# Reshaping a nanobody against a DUF192 domain protein

The surface this nanobody covered was mostly loop, with a little helix and strand, and it mixed aromatic side chains with polar and charged ones. It belonged to a DUF192 domain-containing protein from Balneolaceae. All structures and binding outcomes here were computed rather than measured.

Target sequence: MNIKNKIYMLRYSLLILSLLVAACNGKGNEQSEQSESRQLDYTATVTFLDSSEQEIVTVRSAIADDDNSRSEGLMNVQNMPEDAGMLFIFDDETPRSFWMANTPLSLDILFVNSEMEIVRIHRNTSPYSHENIVSETPAKYVVEVNAGFTLNHDIREGMMIEYSLDSPQ

Starting nanobody: EVQLQASGGGLVQAGGSLRLSCAASRSIDDFLFSGWYRQAPGKQRELVASIFSDGTTNYPDSVKGRFAISRDNAENTVYLQMNSLKPEDTAVYYCNTVDREMRLFWGQGTQVTVSS

Co-folded model of the target and the binder:
């Protein structure tokens, strides 16, 4: 049984493999969605302080300081560096509510008052959730970091932060 | 500042309907989120309906298909239509809203009592 029969069996094996690949590709439009991740400009530094006001850790931070940037937040951000976050800056100090709508990352969300004190931490928020995430206590700033960050660094309510903006060009 | 006034509560028989109103002191076009919550005695407050500025709504399974949230921009009011009411829907109902600055405002409660 000759070379033709061996070639025929090899072609059937390749067809089976290509059918499996085609099935995966037919369902694989998720890869193109991952390439659409929004990129952030990290232009500030947020410093977390312990109860003795000594530095625990810093993050590089994007800034949300107007209605549009605050409403967008981390929407459609698929990946954020472990040592990065977003700082929300408001004009006043009042109870705040956030959500995870269109937000693929799980986050730790910290509400901060005008004295730079962390007044509320929500850890491990659910991606894409529409549930309110509330400060309950008035807040002037919000810091968002990757989920697990606050536990890994033992950051707790009542601790302080500070921030600095990078120098403009 | 936003003031919210919730109203429309009362006593109703099981299977009946009520419409709650949450009137705002400012244009509701500025609101990113509005929600209705309820709290029965000895229980935690729970969300029963929400609406985002894009018109997207959300309901827990306990009220889905019976409750409907809506907005009337001309009246600066958010409504909760409650149909097929059950005794377990008895609670104080609260509305809240979140504006474009992520500021959270609560209304006073309105009592809903569903009798068998």
């Amino acid at each position: 049984m000759n070379i033709k029969n061996k070639i025929y069996m090899l072609r059937y094996s390749l067809l089976i493999l290509s059918l499996l690949v085609a099935a995966c590709n037919g369902k694989g439009n998720e890869q193109s969605e991952q390439s659409e991740s929004r990129q952030l400009d990290y232009t500030a530094t947020v410093t977390f302080l312990d109860s003795s006001e000594q530095e625990i850790v810093t993050v590089r931070s994007a800034i949300a300081d107007d209605d549009n940037s605050r409403s967008e937040g981390l929407m459609n951000v698929q990946n954020m560096p472990e040592d990065a976050g977003m700082l929300f800056i408001f004009d006043d100090e009042t109870p705040r509510s956030f959500w995870m709508a269109n937000t693929p990352l799980s986050l730790d969300i910290l509400f901060v008052n005008s004295e730079m004190e962390i007044v509320r931490i929500h850890r491990n928020t659910s991606p894409y959730s529409h549930e309110n995430i509330v400060s309950e206590t008035p807040a002037k700033y919000v810091v968002e970091v990757n989920a697990g960050f606050t536990l890994n660094h033992d950051i707790r309510e009542g601790m302080m932060i500070e921030y600095s903006l990078d120098s403009p060009q | 500042e936003v003031q919210l006034q919730a109203s429309g509560g009362g006593l109703v028989q099981a299977g009946g309907s009520l419409r709650l109103s949450c009137a705002a002191s400012r244009s509701i076009d500025d609101f990113l989120f509005s929600g209705w919550y309820r709290q029965a005695p000895g229980k935690q407050r729970e969300l029963v309906a929400s609406i985002f500025s894009d018109g997207t709504t959300n309901y827990p399974d306990s009220v889905k298909g019976r409750f409907a949230i809506s907005r009337d921009n001309a009246e600066n009011t958010v409504y909760l239509q409650m149909n097929s009411l059950k005794p377990e829907d008895t609670a104080v109902y609260y509305c809240n809203t979140v504006d474009r600055e992520m500021r959270l405002f609560w209304g006073q409660g309105t009592q809903v009592t569903v009798s068998s």

Numbering runs sequentially along each chain, not by an antibody scheme. On the target, the site took in D67, R70 and S71 in the helix, F90 in the strand, loop residues between D91 and N102, and the H130 to N132 loop. Each mutant was built on the template, meaning the best design so far, and compared with it.

## Mutant 1: R100Y, E101Q, M102L, R103Y

Applied to the starting nanobody, R100Y, E101Q, M102L and R103Y were together predicted to be detrimental to binding. They removed much of the charge from CDR3, but neither design could be placed reliably on the target, so no contacts explained the loss. The start remained the template.

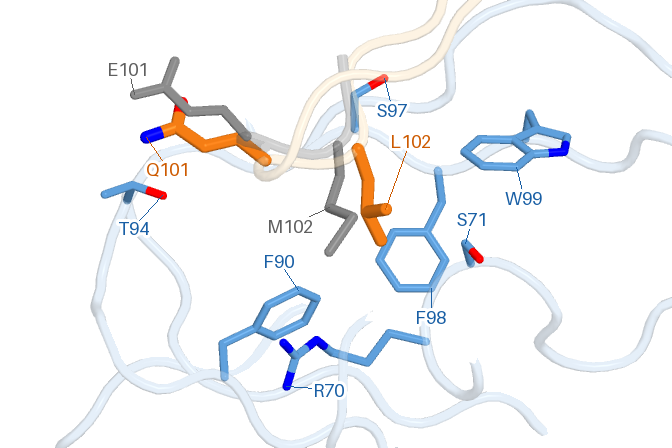
M102L and E101Q, with the old binder laid onto the new pose, showing old side chains in gray, new ones in orange and target residues including R70, F90 and W99 in blue. Throughout, dashed lines are the polar contacts of just the one model drawn; the description keeps to bonds found in a majority of the models.

## Mutant 2: R100F

Against the template, R100F was predicted to tie on binding. The new CDR3 ring lay against target D67, whereas the arginine version had no dependable pose. That contact brought no clear advantage, and the swap was not kept.

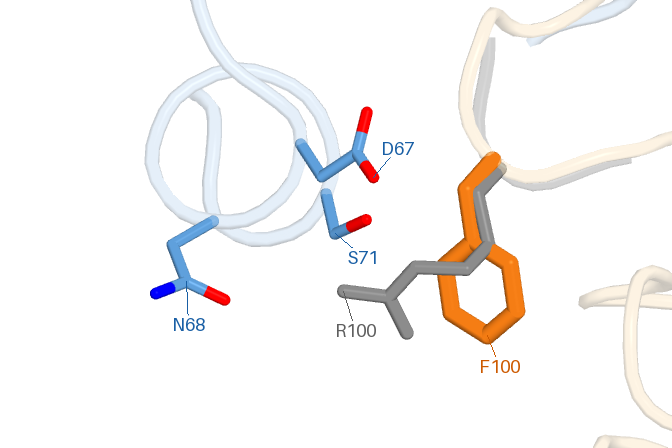
R100F beside target D67, N68 and S71.

## Mutant 3: F33W

In the model, the F33W variant seemed to bind more strongly than the template. Where the pose had been uncertain, this CDR1 tryptophan now rested on target W99 and N132. Its larger ring probably spanned those loops better than phenylalanine could. This became the template.

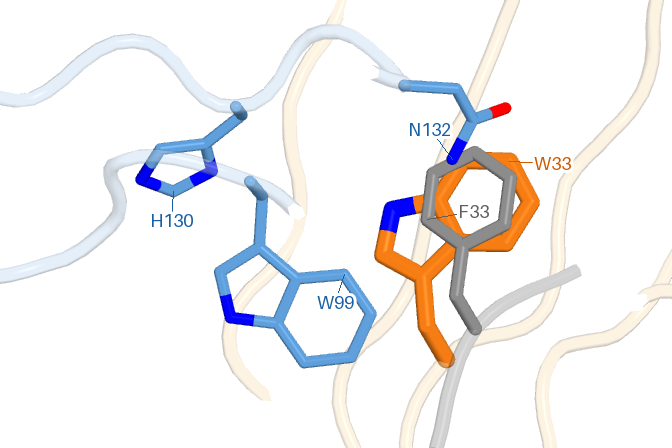
F33W with target W99, H130 and N132.

## Mutant 4: N96L

When N96L was modeled, the complex was greatly destabilized. Binder N96, at the base of CDR3, had only grazed target N132, yet with leucine there was no reliable pose. So light a contact hardly explained the loss, though the polar amide may have helped shape the loop. Asparagine stayed.

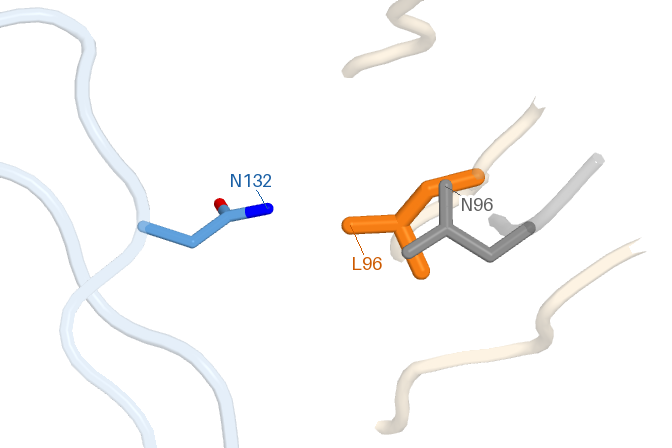
N96L near target N132.

## Mutant 5: L32R

L32R was predicted to harm binding. In CDR1, leucine had sat against target S71 and W99, and with arginine the placement became uncertain. A long, charged side chain probably suited the spot beside that target ring less well than a compact hydrophobic one. The swap was dropped.

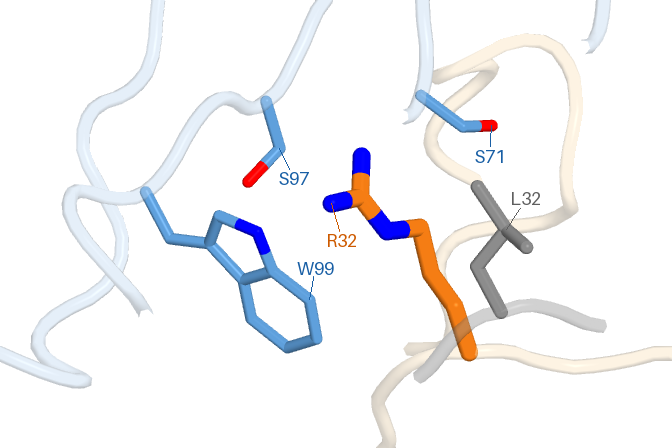
L32R with target S71, S97 and W99.

## Mutant 6: R100F

Against a template that now carried W33, R100F was a predicted win and was kept. Both arginine and phenylalanine leaned on target D67, so the contacts did not explain the gain. The same swap had tied in mutant 2, which suggested that the ring paid off only once binder W33 had settled the pose.

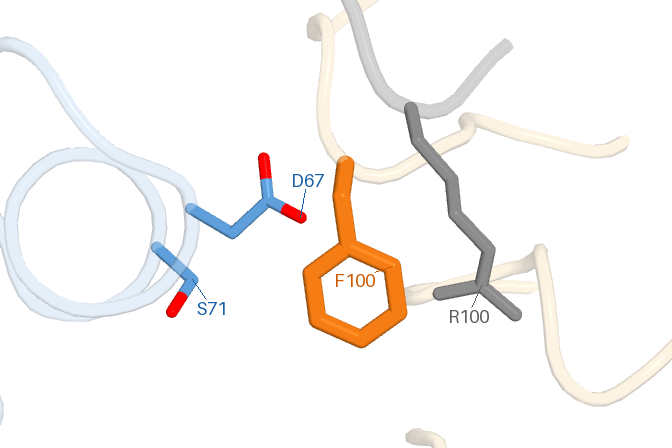
R100F beside target D67 and S71.

## Mutant 7: F100G, R103N

The variant with F100G and R103N appeared, as modeled, to bind far less strongly than the template. Binder F100 had covered target D67, while binder R103 had formed a salt bridge with target D92 and lain along T94. Without the ring and the charge, no convincing pose emerged. Either loss could have mattered, and neither swap was kept.

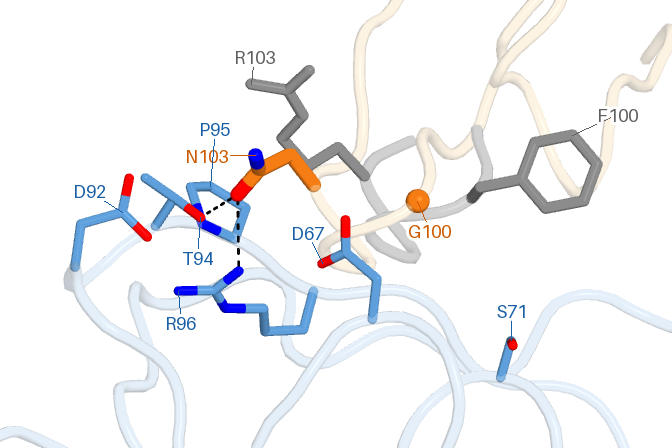
R103N and F100G with target D67, S71, D92 and T94.

## Mutant 8: D54Q

Modeling D54Q left the stability of the complex about the same. Neither side chain at this CDR2 position made lasting contact with the target, which probably explained the indifference. Binder V98 lost its contact with target S97 at no evident cost. The template was unchanged.

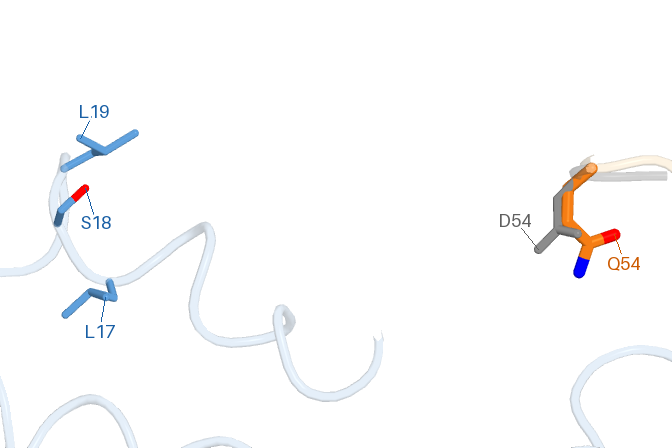
D54Q with target L17, S18 and L19.

## Mutant 9: N58Y, M102H

Applied together, N58Y and M102H were predicted to benefit binding, and both were carried forward. In CDR2, tyrosine met target H130 as asparagine had, but offered a broader face.

In CDR3, M102 had nestled among target R70, S71, F90, F98 and W99, with its main chain hydrogen-bonded to that of S97. Histidine kept all of this except the S71 contact and added hydrogen bonding to the backbone of target R70 and S97. An imidazole plausibly suited a pocket with aromatic walls and exposed backbone groups, although the effects of the two swaps were not separated.

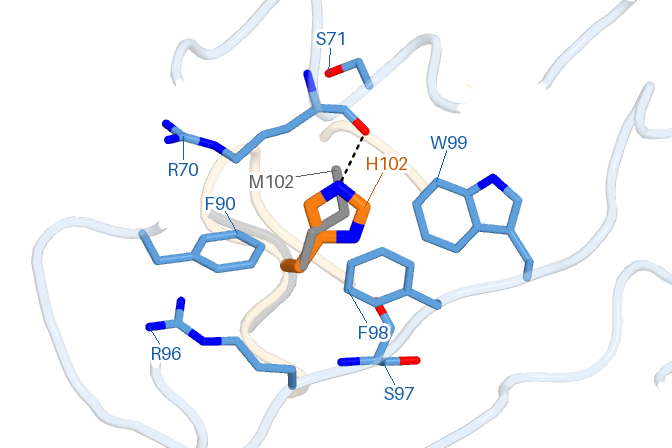
M102H among target R70, F90, S97, F98 and W99.

## Mutant 10: I28L, Y58N, F100G, H102M

Against the template, the combination of I28L, Y58N, F100G and H102M was expected to lose heavily on binding. Binder position 28, in CDR1, made no steady contact either way, and position 58 still met target H130. Glycine barely reached target D67, methionine gave up histidine's side-chain hydrogen bonds, and binder L32 came away from target S71. Undoing mutant 9 while removing the ring at 100 probably accounted for the fall. The template stood.

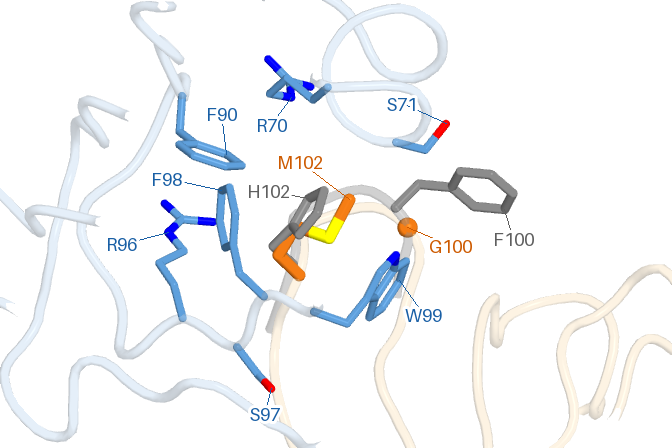
H102M and F100G with target R70, S71, F90, S97 and W99.

## Mutant 11: E101Q

The modeled E101Q variant seemed to bind about as strongly as the template. This CDR3 glutamate had made a salt bridge with target R70, but had also sat near the like charges of D67 and D92. Glutamine instead touched and hydrogen-bonded to target D91, keeping the backbone hydrogen bond to target R96, while binder F100 gained contact with target S71. The new contacts and relief from repulsion may have just offset the lost bridge. The swap was not adopted.

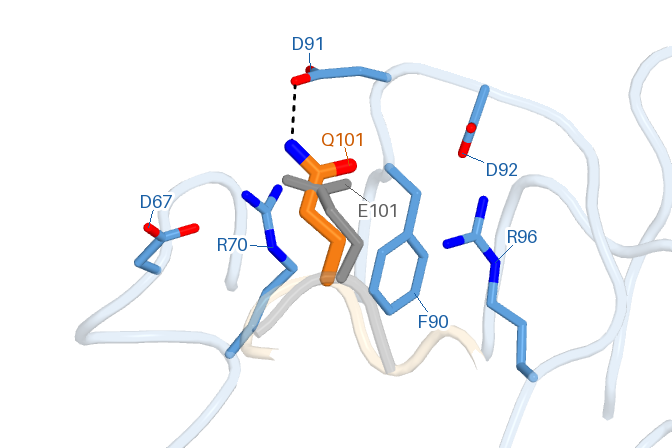
E101Q among target D67, R70, D91, D92 and R96.

## Mutant 12: W33F, Y58N, E101D, H102M

When W33F, Y58N, E101D and H102M were modeled together, the complex was severely destabilized. The pose became unreliable, so the old contacts, including those of binder W33 with target W99 and N132, could no longer be traced. Three swaps reversed earlier gains, which was probably enough, and the effect of the shorter acid at 101 remained unknown. None was kept.

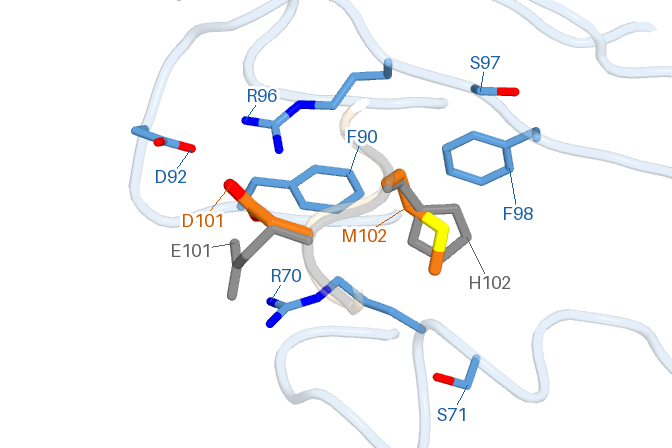
H102M and E101D, with the variant laid onto the template's pose, near target R70, F90, D92 and S97.

## Mutant 13: R103A

On this template, R103A was predicted to be detrimental to binding. Arginine had paired with target D92 and rested on T94, whereas alanine only brushed target T94, P95 and R96. Binder framework residue Y37 also lost its hydrogen bond to target E131. This single swap suggested that arginine's reach and charge were useful here, and R103 stayed.

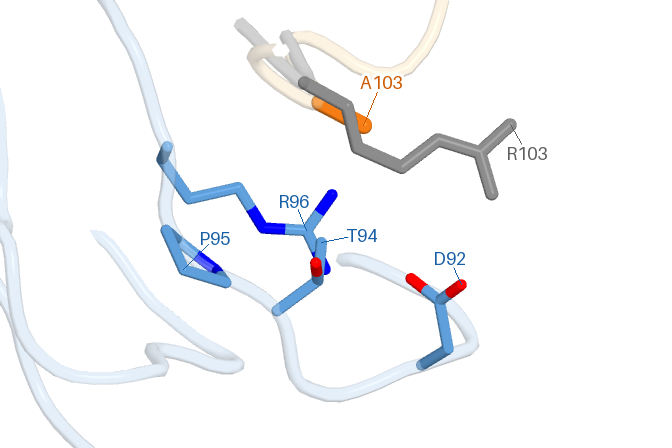
R103A beside target D92, T94, P95 and R96.

## Mutant 14: F52L

Against the template, F52L was predicted to win by a wide margin, and it was carried forward. The CDR2 phenylalanine had touched target M75, W99 and A101, while leucine sat against A101 and H130. Binder W33 gained a hydrogen bond to the backbone of target H130, and binder F100 reached target S71.

In exchange, binder H102 no longer pressed against target R70, and binder R103 lost its salt bridge to target D92, so that bridge was not indispensable. The smaller side chain may have let the nanobody seat better against the target's H130 loop.

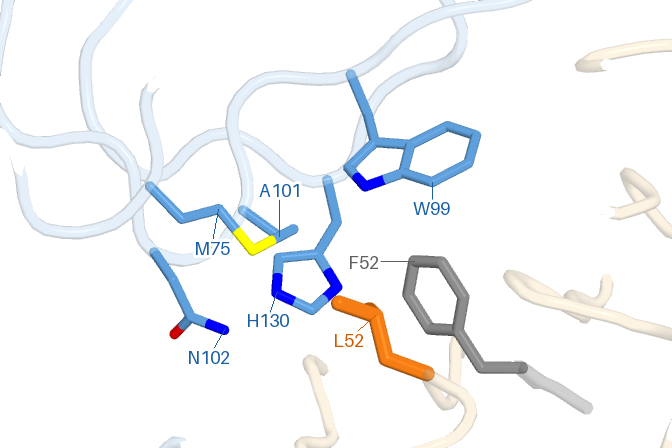
F52L with target M75, W99, A101 and H130.

## Mutant 15: W33I, L52F, H102M, L104P

By prediction, the variant with W33I, L52F, H102M and L104P bound far less strongly than the template. Isoleucine kept contact with target W99 but lost N132 and the H130 backbone, and phenylalanine traded target H130 for W99. Methionine again lacked histidine's side-chain hydrogen bonds, while proline in CDR3 added target R96 to the S97 contact that leucine had made.

Elsewhere, binder Y37 let go of target E131 and N132, binder E101 approached the like charges of target D67 and D91, and binder D54 touched target R11. A loosened hold on the target's H130 loop was a plausible cause, but no single swap could be blamed. All were discarded.

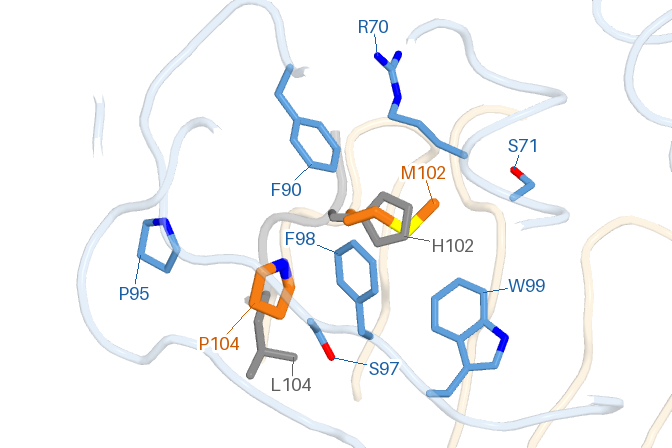
H102M and L104P with target R70, F90, P95, S97 and W99.

## Mutant 16: S53A, F100Y, E101Q, L104P

When S53A, F100Y, E101Q and L104P were modeled, the complex was stabilized, and all four were kept. Binder position 53, in CDR2, had no lasting contact before or after, and tyrosine covered target D67 and S71 as phenylalanine had. Glutamine removed a like charge near target D92 and hydrogen-bonded to the side chain and backbone of D91. Proline again reached target R96 as well as S97.

Binder R103 regained its bridge to target D92, while binder Y37 and N96 lost hydrogen bonds to target E131 and N132, respectively. The gain belonged to the set, since E101Q alone had tied on an earlier template and L104P had also appeared in a losing mutant.

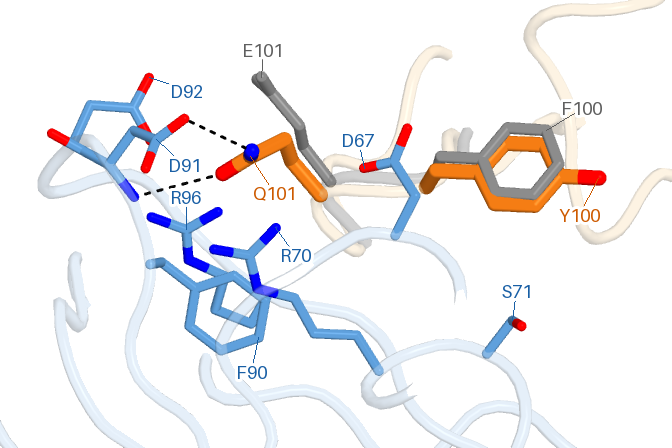
E101Q and F100Y with target D67, S71, D91, D92 and R96.

## The final design

Mutant 16 was the best design overall, with far better predicted binding than the start and a confidently modeled interface. It carried F33W, F52L, S53A, N58Y, R100Y, E101Q, M102H and L104P.

Final sequence: EVQLQASGGGLVQAGGSLRLSCAASRSIDDFLWSGWYRQAPGKQRELVASILADGTTYYPDSVKGRFAISRDNAENTVYLQMNSLKPEDTAVYYCNTVDYQHRPFWGQGTQVTVSS

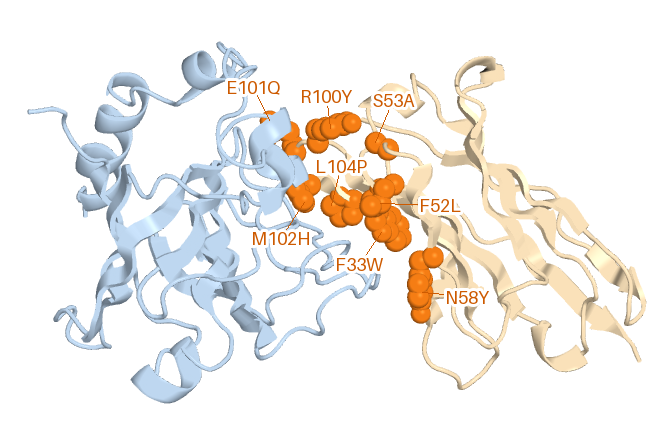
The whole final complex, with the target in pale blue, the binder in pale orange and side chains that differ from the start as orange spheres.

## What this target wants from a binder

The predictions favored hydrophobic cover around target W99, supplied by binder L32, W33, L52 and V98. Tryptophan at 33 and leucine at 52 each beat phenylalanine as single swaps. Both also engaged the target's H130 to N132 loop, along with binder Y37, L47, S50 and Y58.

In the binder's CDR3, they favored an aromatic ring at 100 against the target helix, histidine at 102 in the aromatic pocket, and arginine at 103 near target D92 and T94. Glutamine at 101 and proline at 104 fitted too, although, like H102 and Y58, they improved predicted binding only in combination.

The models argued against arginine at binder position 32, leucine at 96 and alanine at 103. Less directly, they also disfavored glycine at 100 and a return to methionine at 102.